The starting design is an 82-residue minibinder that lays one of its strands alongside a strand of its target, an LSM domain protein from Bacillota.

Target sequence: MIKIAEGFFNKRVRIVDIDGHSFEGVIVDIRGKEDNEDTGRDSLNIFDGKDCIFFSDNEIKTIEILN

Starting design: QTVIVPYRIIESFESDGYPVFRLKAEPGPSDSGLAAFVARNQNFLFMMPEEDKTPASAIFRRKGRIFKARIEDGKLVISEIQ

Folding the sequences together gives this model.
Amino acid sequence: MIKIAEGFFNKRVRIVDIDGHSFEGVIVDIRGKEDNEDTGRDSLNIFDGKDCIFFSDNEIKTIEILN
Amino acid sequence: QTVIVPYRIIESFESDGYPVFRLKAEPGPSDSGLAAFVARNQNFLFMMPEEDKTPASAIFRRKGRIFKARIEDGKLVISEIQ
């Protein structure tokens, strides 16, 4: 389980989820577990040009910052 | 299956030069279990393109189910997509 850091904000990333699916976009929001009462987990959203995609930390296998 | 529910904007800000809105779904008390399930989700985050464009869709997961949300005609439209 990866650790979501505030330094990821506004970075273009590739995320591989725990099911092996790959997503690419810019991180546009990062929230701590105190803001996610329904899950109790840290979270982030990426924008891929079309969709805003929400991930809790336990749903992420890897995050790679892209150039 | 599709759920259409009212919403309100609970937060607005700007990210990467785009307006961003956080919405809370407000289904009625008689709505289906899916409507009640999605109403607990506080992370309907939408990035709005500039100048009269259709709002971006939001994708989220809950308990292994994947949902796509969009704004249509002043309502939040949510569909399960896998």

Binder Ser57 and Ile59 form backbone hydrogen bonds with target Lys50, Cys52 and Phe54. Binder Leu45 rests against target Asp29 and Asn45, and binder Met47 covers target Val28 and Phe47. Around these contacts, binder Glu11, Arg22, Arg61 and Arg62 form salt bridges with target Arg31, Asp29, Asp17 and Asp38, respectively. All structures and effects on binding are computed estimates, with none tested by experiment.

## Design 1

With Phe13Ile, Asn41Gln and Arg61Asn, predicted affinity falls relative to the start. Binder Phe13 and Asn41 only graze the target, whereas Arg61 pairs with target Asp17 and lies against Glu59. A short, neutral asparagine cannot keep that salt bridge, which may explain the loss. However, the variant has no reliable bound model, and the swaps cannot be judged separately.

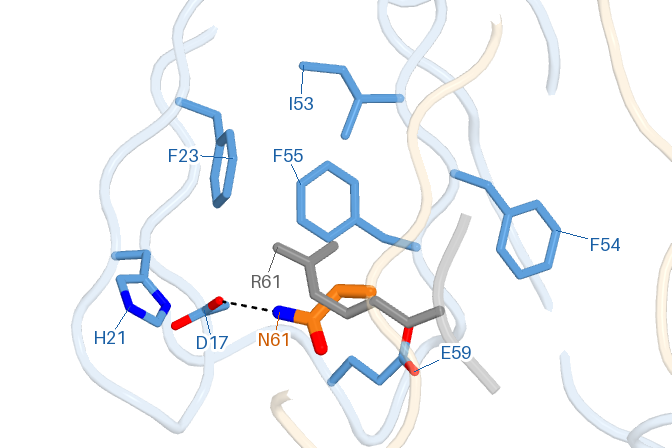
Arg61Asn near target Asp17 and Glu59, with the old side chain in gray, the new one in orange and target residues in blue. Only one of the repeated predictions is pictured each time, with dashes for its possible hydrogen bonds; the description keeps to bonds found in a majority of the models.

## Design 2

Phe13Arg alone leaves predicted affinity about level. On the binder's second strand, phenylalanine only brushes target Val28, Asp29 and Arg31. Arginine hydrogen-bonds to the Val28 backbone and forms a salt bridge with Asp29, but brings its positive charge near Arg31, while binder Ser15 loses its packing against Val28. These gains and costs may cancel. The start remains the running best.

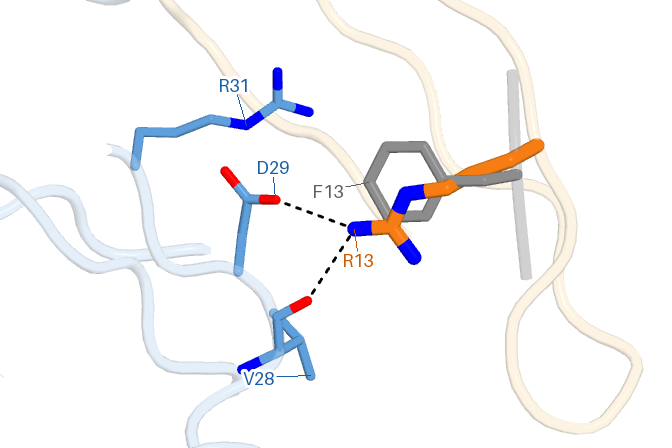
Phe13Arg beside target Val28, Asp29 and Arg31.

## Design 3

Glu11Lys, Arg22Met, Asn43Asp and Arg61Glu come together, and predicted affinity falls. No dependable pose emerges, but the earlier contacts suggest a charge mismatch. Binder Lys11 would face positive target Arg31, and binder Glu61 would face acidic target Asp17 and Glu59. Methionine also cannot keep Arg22's salt bridge to target Asp29, and binder Asp43 adds a charge where asparagine meets target Asn36 and Phe54.

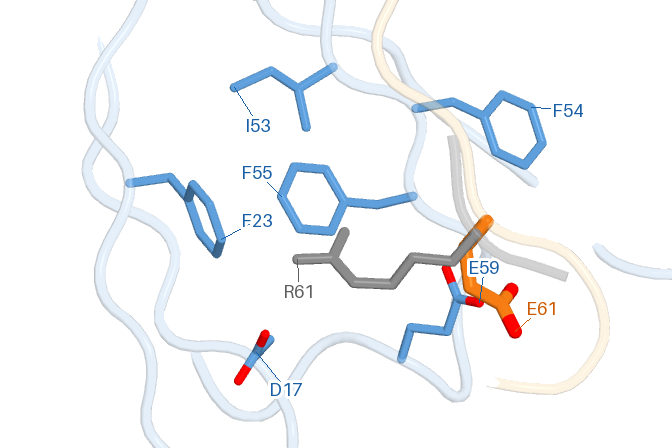
Arg61Glu, overlaid on the earlier pose, near target Asp17 and Glu59.

## Design 4

The swaps Glu11Asn, Ser15Pro, Gln42Met and Ile59Lys make predicted affinity fall. In the start, binder Glu11 pairs with target Arg31, binder Ser15 and Gln42 hydrogen-bond to the target backbone, and binder Ile59 nestles against target Asp51 and Ile53. The variant cannot be placed with confidence. Plausible costs include lost polar contacts, a strand distorted by proline, and a flexible, charged lysine replacing a compact nonpolar group.

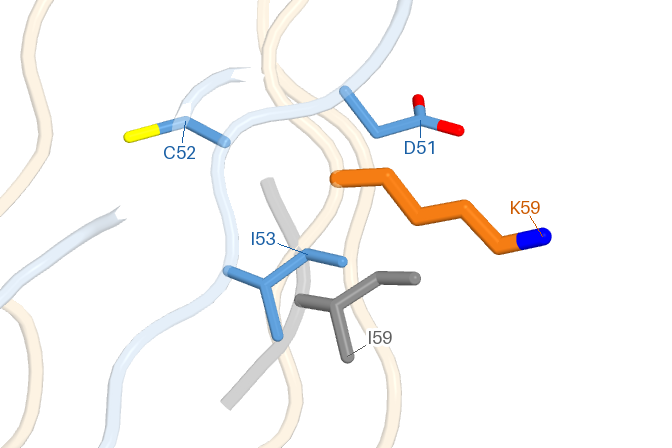
Ile59Lys beside target Asp51, Cys52 and Ile53.

## Design 5

With Gly28Pro, Ala36Lys, Asn41Lys and Gln42Arg, predicted affinity rises. Binder Gln42's hydrogen bond to the target Asp35 backbone gives way to one from the Arg42 backbone to target Asp38. Binder Lys41 skims target Asp38 and Phe54, while binder positions 28 and 36 make no lasting contact.

Nearby, binder Arg22 gains a hydrogen bond to the target Asp35 backbone, and binder Asn43 switches from target Asn36 to Glu37. Binder Ser57 and Arg62 lose their links to target Lys50 and Asp38, respectively. Extra positive charge plausibly suits the target's acidic 35–38 segment, though no single swap can be credited. This design becomes the running best.

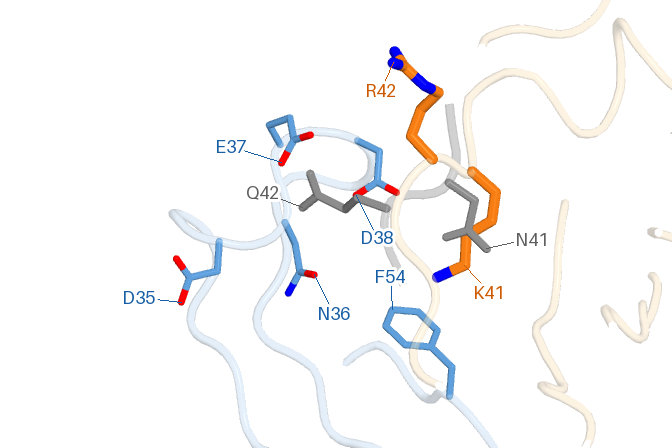
Gln42Arg and Asn41Lys near target Asp35, Glu37, Asp38 and Phe54.

## Design 6

After the single swap Asp16Ile, predicted affinity falls sharply. Binder Asp16 sits in a loop against target Val26, seemingly a suitable neighbor for isoleucine, yet the variant has no trustworthy pose. The contact does not explain this; perhaps aspartate supports a loop shape that branched isoleucine disfavors.

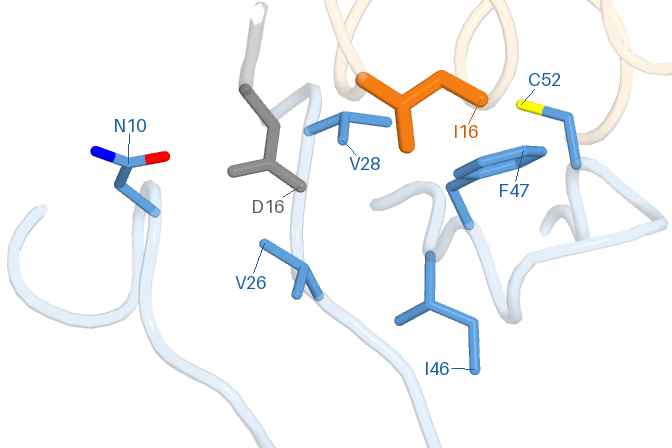
Asp16Ile, overlaid on the earlier pose, near target Val26, Val28 and Phe47.

## Design 7

Arg42Phe is paired with Arg61Met, and predicted affinity falls. Binder position 42 loses its hydrogen bond to target Asp38, and neighboring Asn43 loses its bond to target Glu37. Binder Met61 lies against target Asp17, Phe55 and Glu59, but the salt bridge to Asp17 is gone. Although binder Ser57 regains its bond to target Lys50 and binder Ile66 meets target His21, nonpolar groups appear to be poor substitutes for arginine beside these acidic patches.

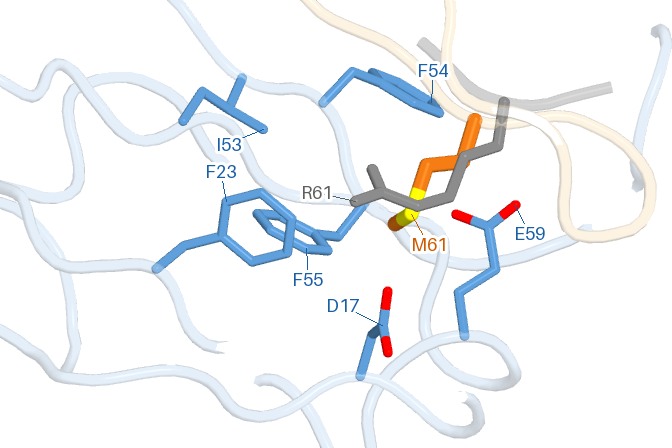
Arg61Met near target Asp17, Phe23, Phe55 and Glu59.

## Design 8

Phe13Arg returns alongside Ile66Thr, and predicted affinity rises. Binder Arg13 again replaces a glancing contact with bonds to target Asp29 and the Val28 backbone, close to Arg31. Binder position 66 has no steady target partner before or after. Some contacts fade, including binder Ser15's hydrogen bond to target Val28 and binder Tyr18's packing against target Phe47. Since Phe13Arg alone makes little difference in the start, the gain may reflect Thr66, the swaps inherited from design 5, or their combination with Arg13. Both swaps join the running best.

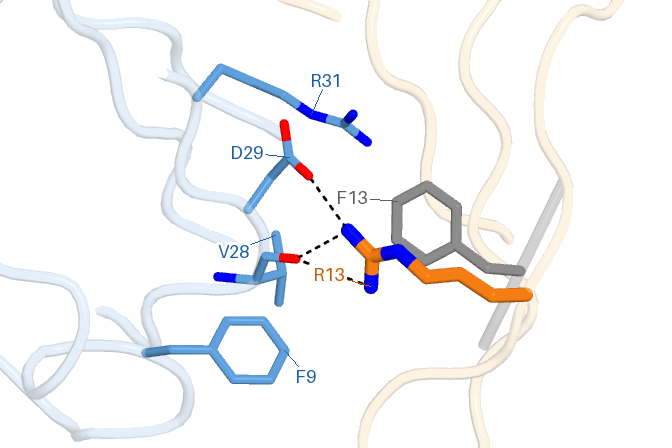
Phe13Arg beside target Phe9, Val28, Asp29 and Arg31.

## Design 9

Leu76Ile brings a rise in predicted affinity. Neither side chain, on the binder's seventh strand, holds a contact with the target, so the interface offers no explanation. Isoleucine's preference for strands may help support the fold. The swap is carried forward.

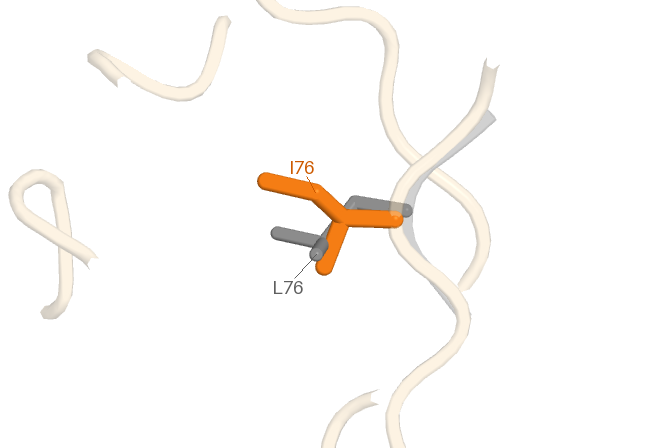
Leu76Ile, with no target residue close enough to be drawn.

## Design 10

When Arg13Gln, Ala56Val, Ser57Phe and Lys68Arg are combined, predicted affinity falls steeply. In the running best, binder Ala56 touches target Phe47 and binder Ser57 pairs its backbone with target Cys52, while binder Lys68 scarcely reaches target Asp51. Larger side chains at 56 and 57 could crowd this strand pairing, and Gln13 cannot keep the salt bridge to target Asp29. Without a reliable pose, both explanations remain tentative.

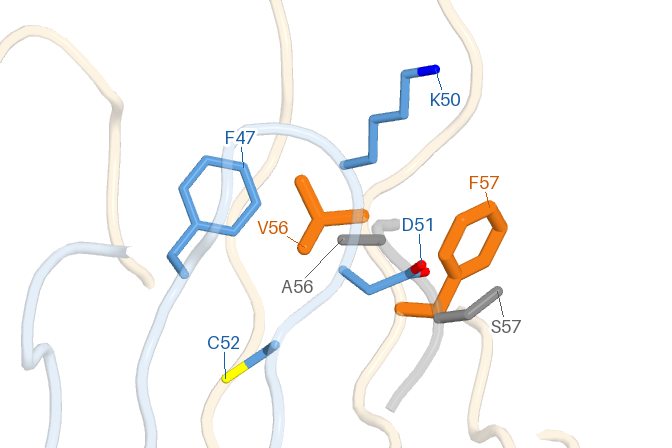
Ala56Val and Ser57Phe near target Phe47, Lys50, Asp51 and Cys52.

## Design 11

With Ser15Leu, predicted affinity is essentially unchanged. On the binder's second strand, leucine keeps serine's contact with target Val28 and also reaches Phe9, a reasonable nonpolar match. Binder Leu45 meanwhile loses contact with target Cys52, possibly offsetting the gain. The running best keeps serine.

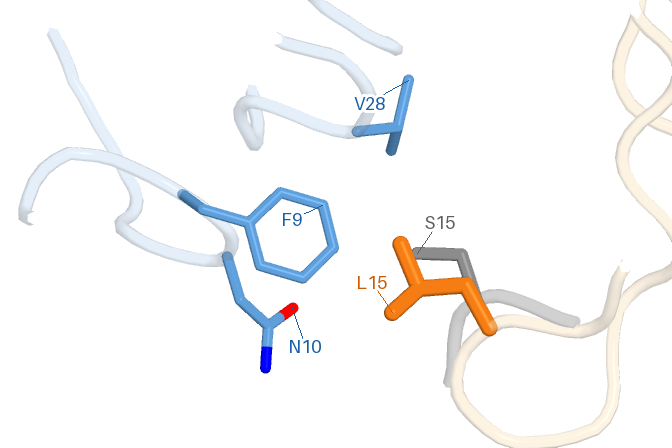
Ser15Leu beside target Phe9, Asn10 and Val28.

## Design 12

Arg40Ala and Lys41Arg alter adjacent loop positions, and predicted affinity falls. Binder Arg41 turns lysine's faint contacts into a salt bridge with target Asp38 and packing against Phe54. However, binder Ala40 loses arginine's hydrogen bond to the Asp38 backbone, and binder Ala56 leaves target Phe47. The new salt bridge apparently does not repay these losses and the loop's reduced positive charge.

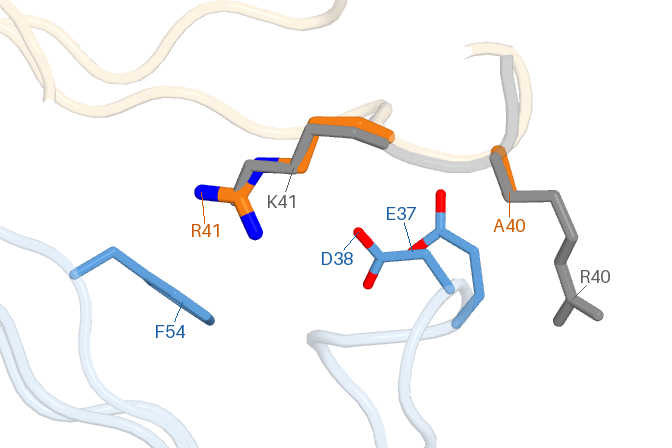
Lys41Arg and Arg40Ala near target Glu37, Asp38 and Phe54.

## Design 13

Arg13Gln, Arg40Glu, Ile59Glu and Phe60Met together produce a large fall in predicted affinity. The bound arrangement is uncertain, so the earlier contacts are the only guide. Glutamates at binder positions 40 and 59 would sit by target Asp38 and Asp51, inviting repulsion. The design also gives up Arg13's salt bridge to target Asp29, isoleucine's fit against target Ile53, and the aromatic ring that meets target Phe54.

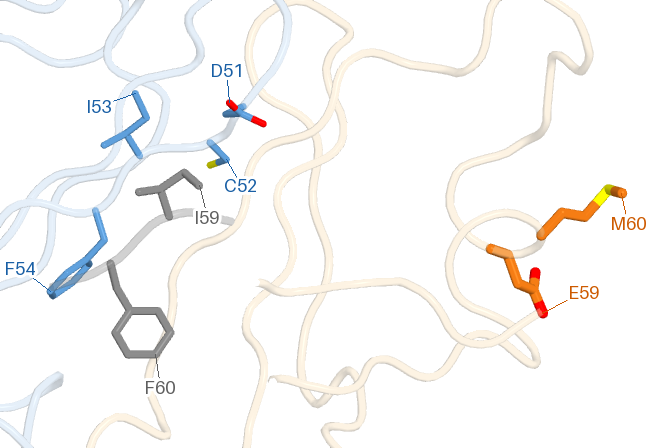
Ile59Glu and Phe60Met, overlaid on the earlier pose, beside target Asp51, Ile53 and Phe54.

## Design 14

With Glu11Leu and Lys24Glu, predicted affinity falls far below the running best. Both swaps remove a salt-bridge partner: binder Glu11 pairs with target Arg31, and binder Lys24 with target Glu37. Leucine has no charge to offer, and Glu24 would probably repel Glu37, although no convincing pose is available to confirm it.

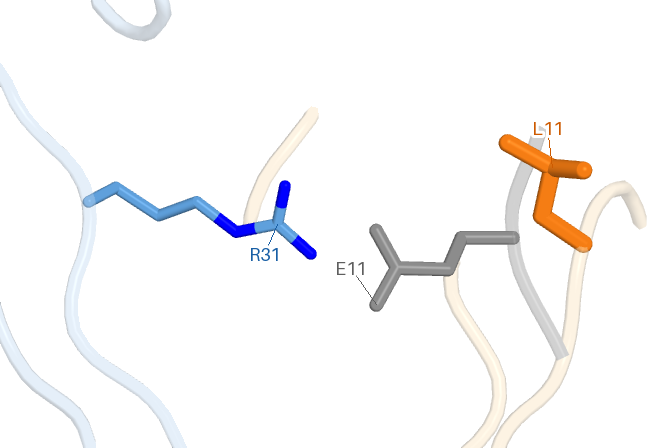
Glu11Leu beside target Arg31.

## Design 15

Pro19Ala, Lys24Arg and Phe37Ile are introduced, and predicted affinity rises. Binder Arg24 preserves the salt bridge to target Glu37, while binder positions 19 and 37, in a strand and the helix, have no stable target contact. Binder Tyr18 now meets target Val28 in place of Ser15, binder Met47 reaches target Cys52, and binder Arg22 loses its salt bridge to target Asp29. Removing proline may let the third strand settle differently, but its effect is not isolated. This design becomes the running best.

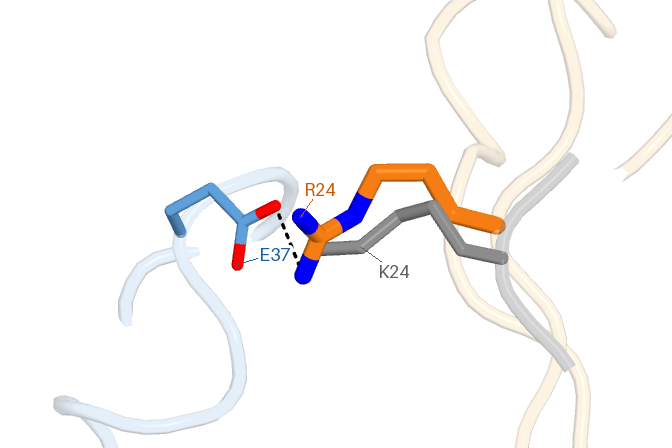
Lys24Arg beside target Glu37.

## Design 16

Tyr18Val and Arg22Glu, both on the binder's third strand, make predicted affinity fall sharply. The smaller valine loses tyrosine's contact with target Val28. Binder Glu22 replaces a like-charge encounter with target Arg31 by a salt bridge, but forfeits arginine's hydrogen bonds to target Asn36 and the Asp35 backbone. The reach of the original side chains may matter more than correcting that charge pairing.

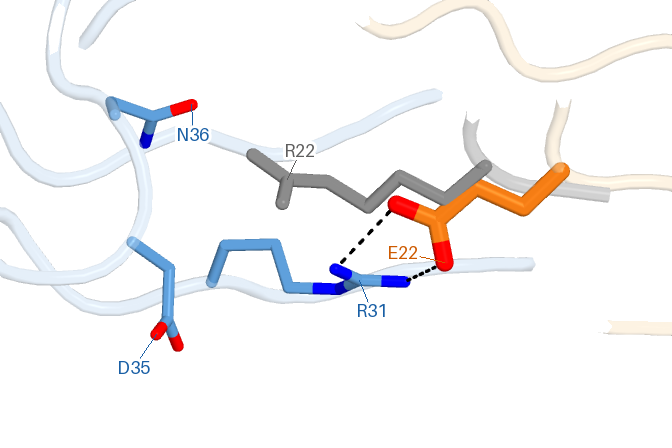
Arg22Glu near target Arg31, Asp35 and Asn36.

## Design 17

With Leu45Phe and Ile59Val, predicted affinity falls. Binder Phe45 keeps leucine's contacts with target Asp29 and Asn45 and adds Val28 and Cys52. Binder Val59 retains isoleucine's partners and backbone bonds. Target Asp29 trades its salt bridge with binder Arg13 for one with binder Arg22. The contacts give no clear cause; the larger ring may disturb its neighbors, or valine may fill its site less well.

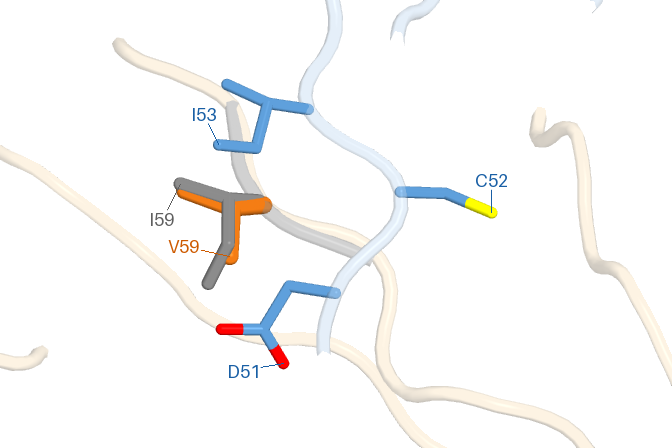
Ile59Val beside target Asp51, Cys52 and Ile53.

## The final design and what the target favors

Design 15 is the best overall, with a confidently modeled interface and predicted affinity far above the start. It carries Phe13Arg, Pro19Ala, Lys24Arg, Gly28Pro, Ala36Lys, Phe37Ile, Asn41Lys, Gln42Arg, Ile66Thr and Leu76Ile.

Final sequence: QTVIVPYRIIESRESDGYAVFRLRAEPPPSDSGLAKIVARKRNFLFMMPEEDKTPASAIFRRKGRTFKARIEDGKIVISEIQ

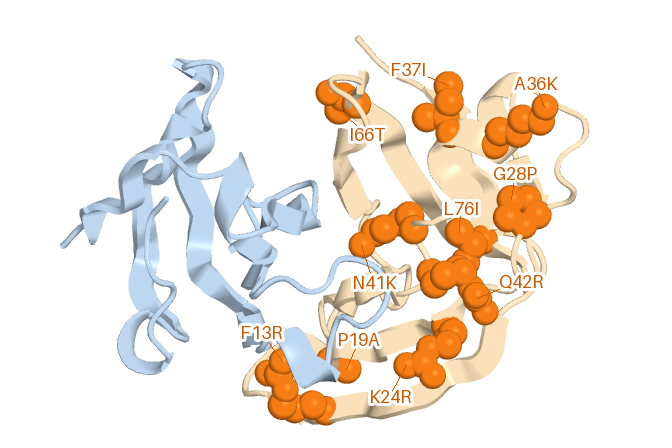
The final complex, with the target in pale blue, the binder in pale orange and side chains that differ from the start as orange spheres.

The predictions favor a binder that pairs its backbone at positions 57 and 59 with target Cys52 and Phe54 and surrounds that pairing with fitted nonpolar groups. Binder Ile59 and Phe60 meet target Ile53 and Phe54, binder Met47, Pro49 and Ala56 cover target Phe47, and binder Tyr18 reaches target Val28. Leucine at binder position 45 and small residues at 56 and 57 belong to the favored arrangement.

Around this center, the models prefer charges matched to their local partners. Binder Arg22, Arg24 and the basic 40–42 loop, with Asn43, face the target's acidic 35–38 segment. Binder Arg13 pairs with target Asp29, and binder Arg61 with a target aspartate, Asp19 in the final model. Binder Glu11 supplies the negative charge for target Arg31.

The predictions argue against neutralizing or reversing these charges, charging binder position 59, or adding bulk at 56 and 57, although this evidence comes from combined swaps. Single swaps favor aspartate over isoleucine at binder position 16 and isoleucine over leucine at 76, suggesting that the binder's own shape matters alongside its contacts.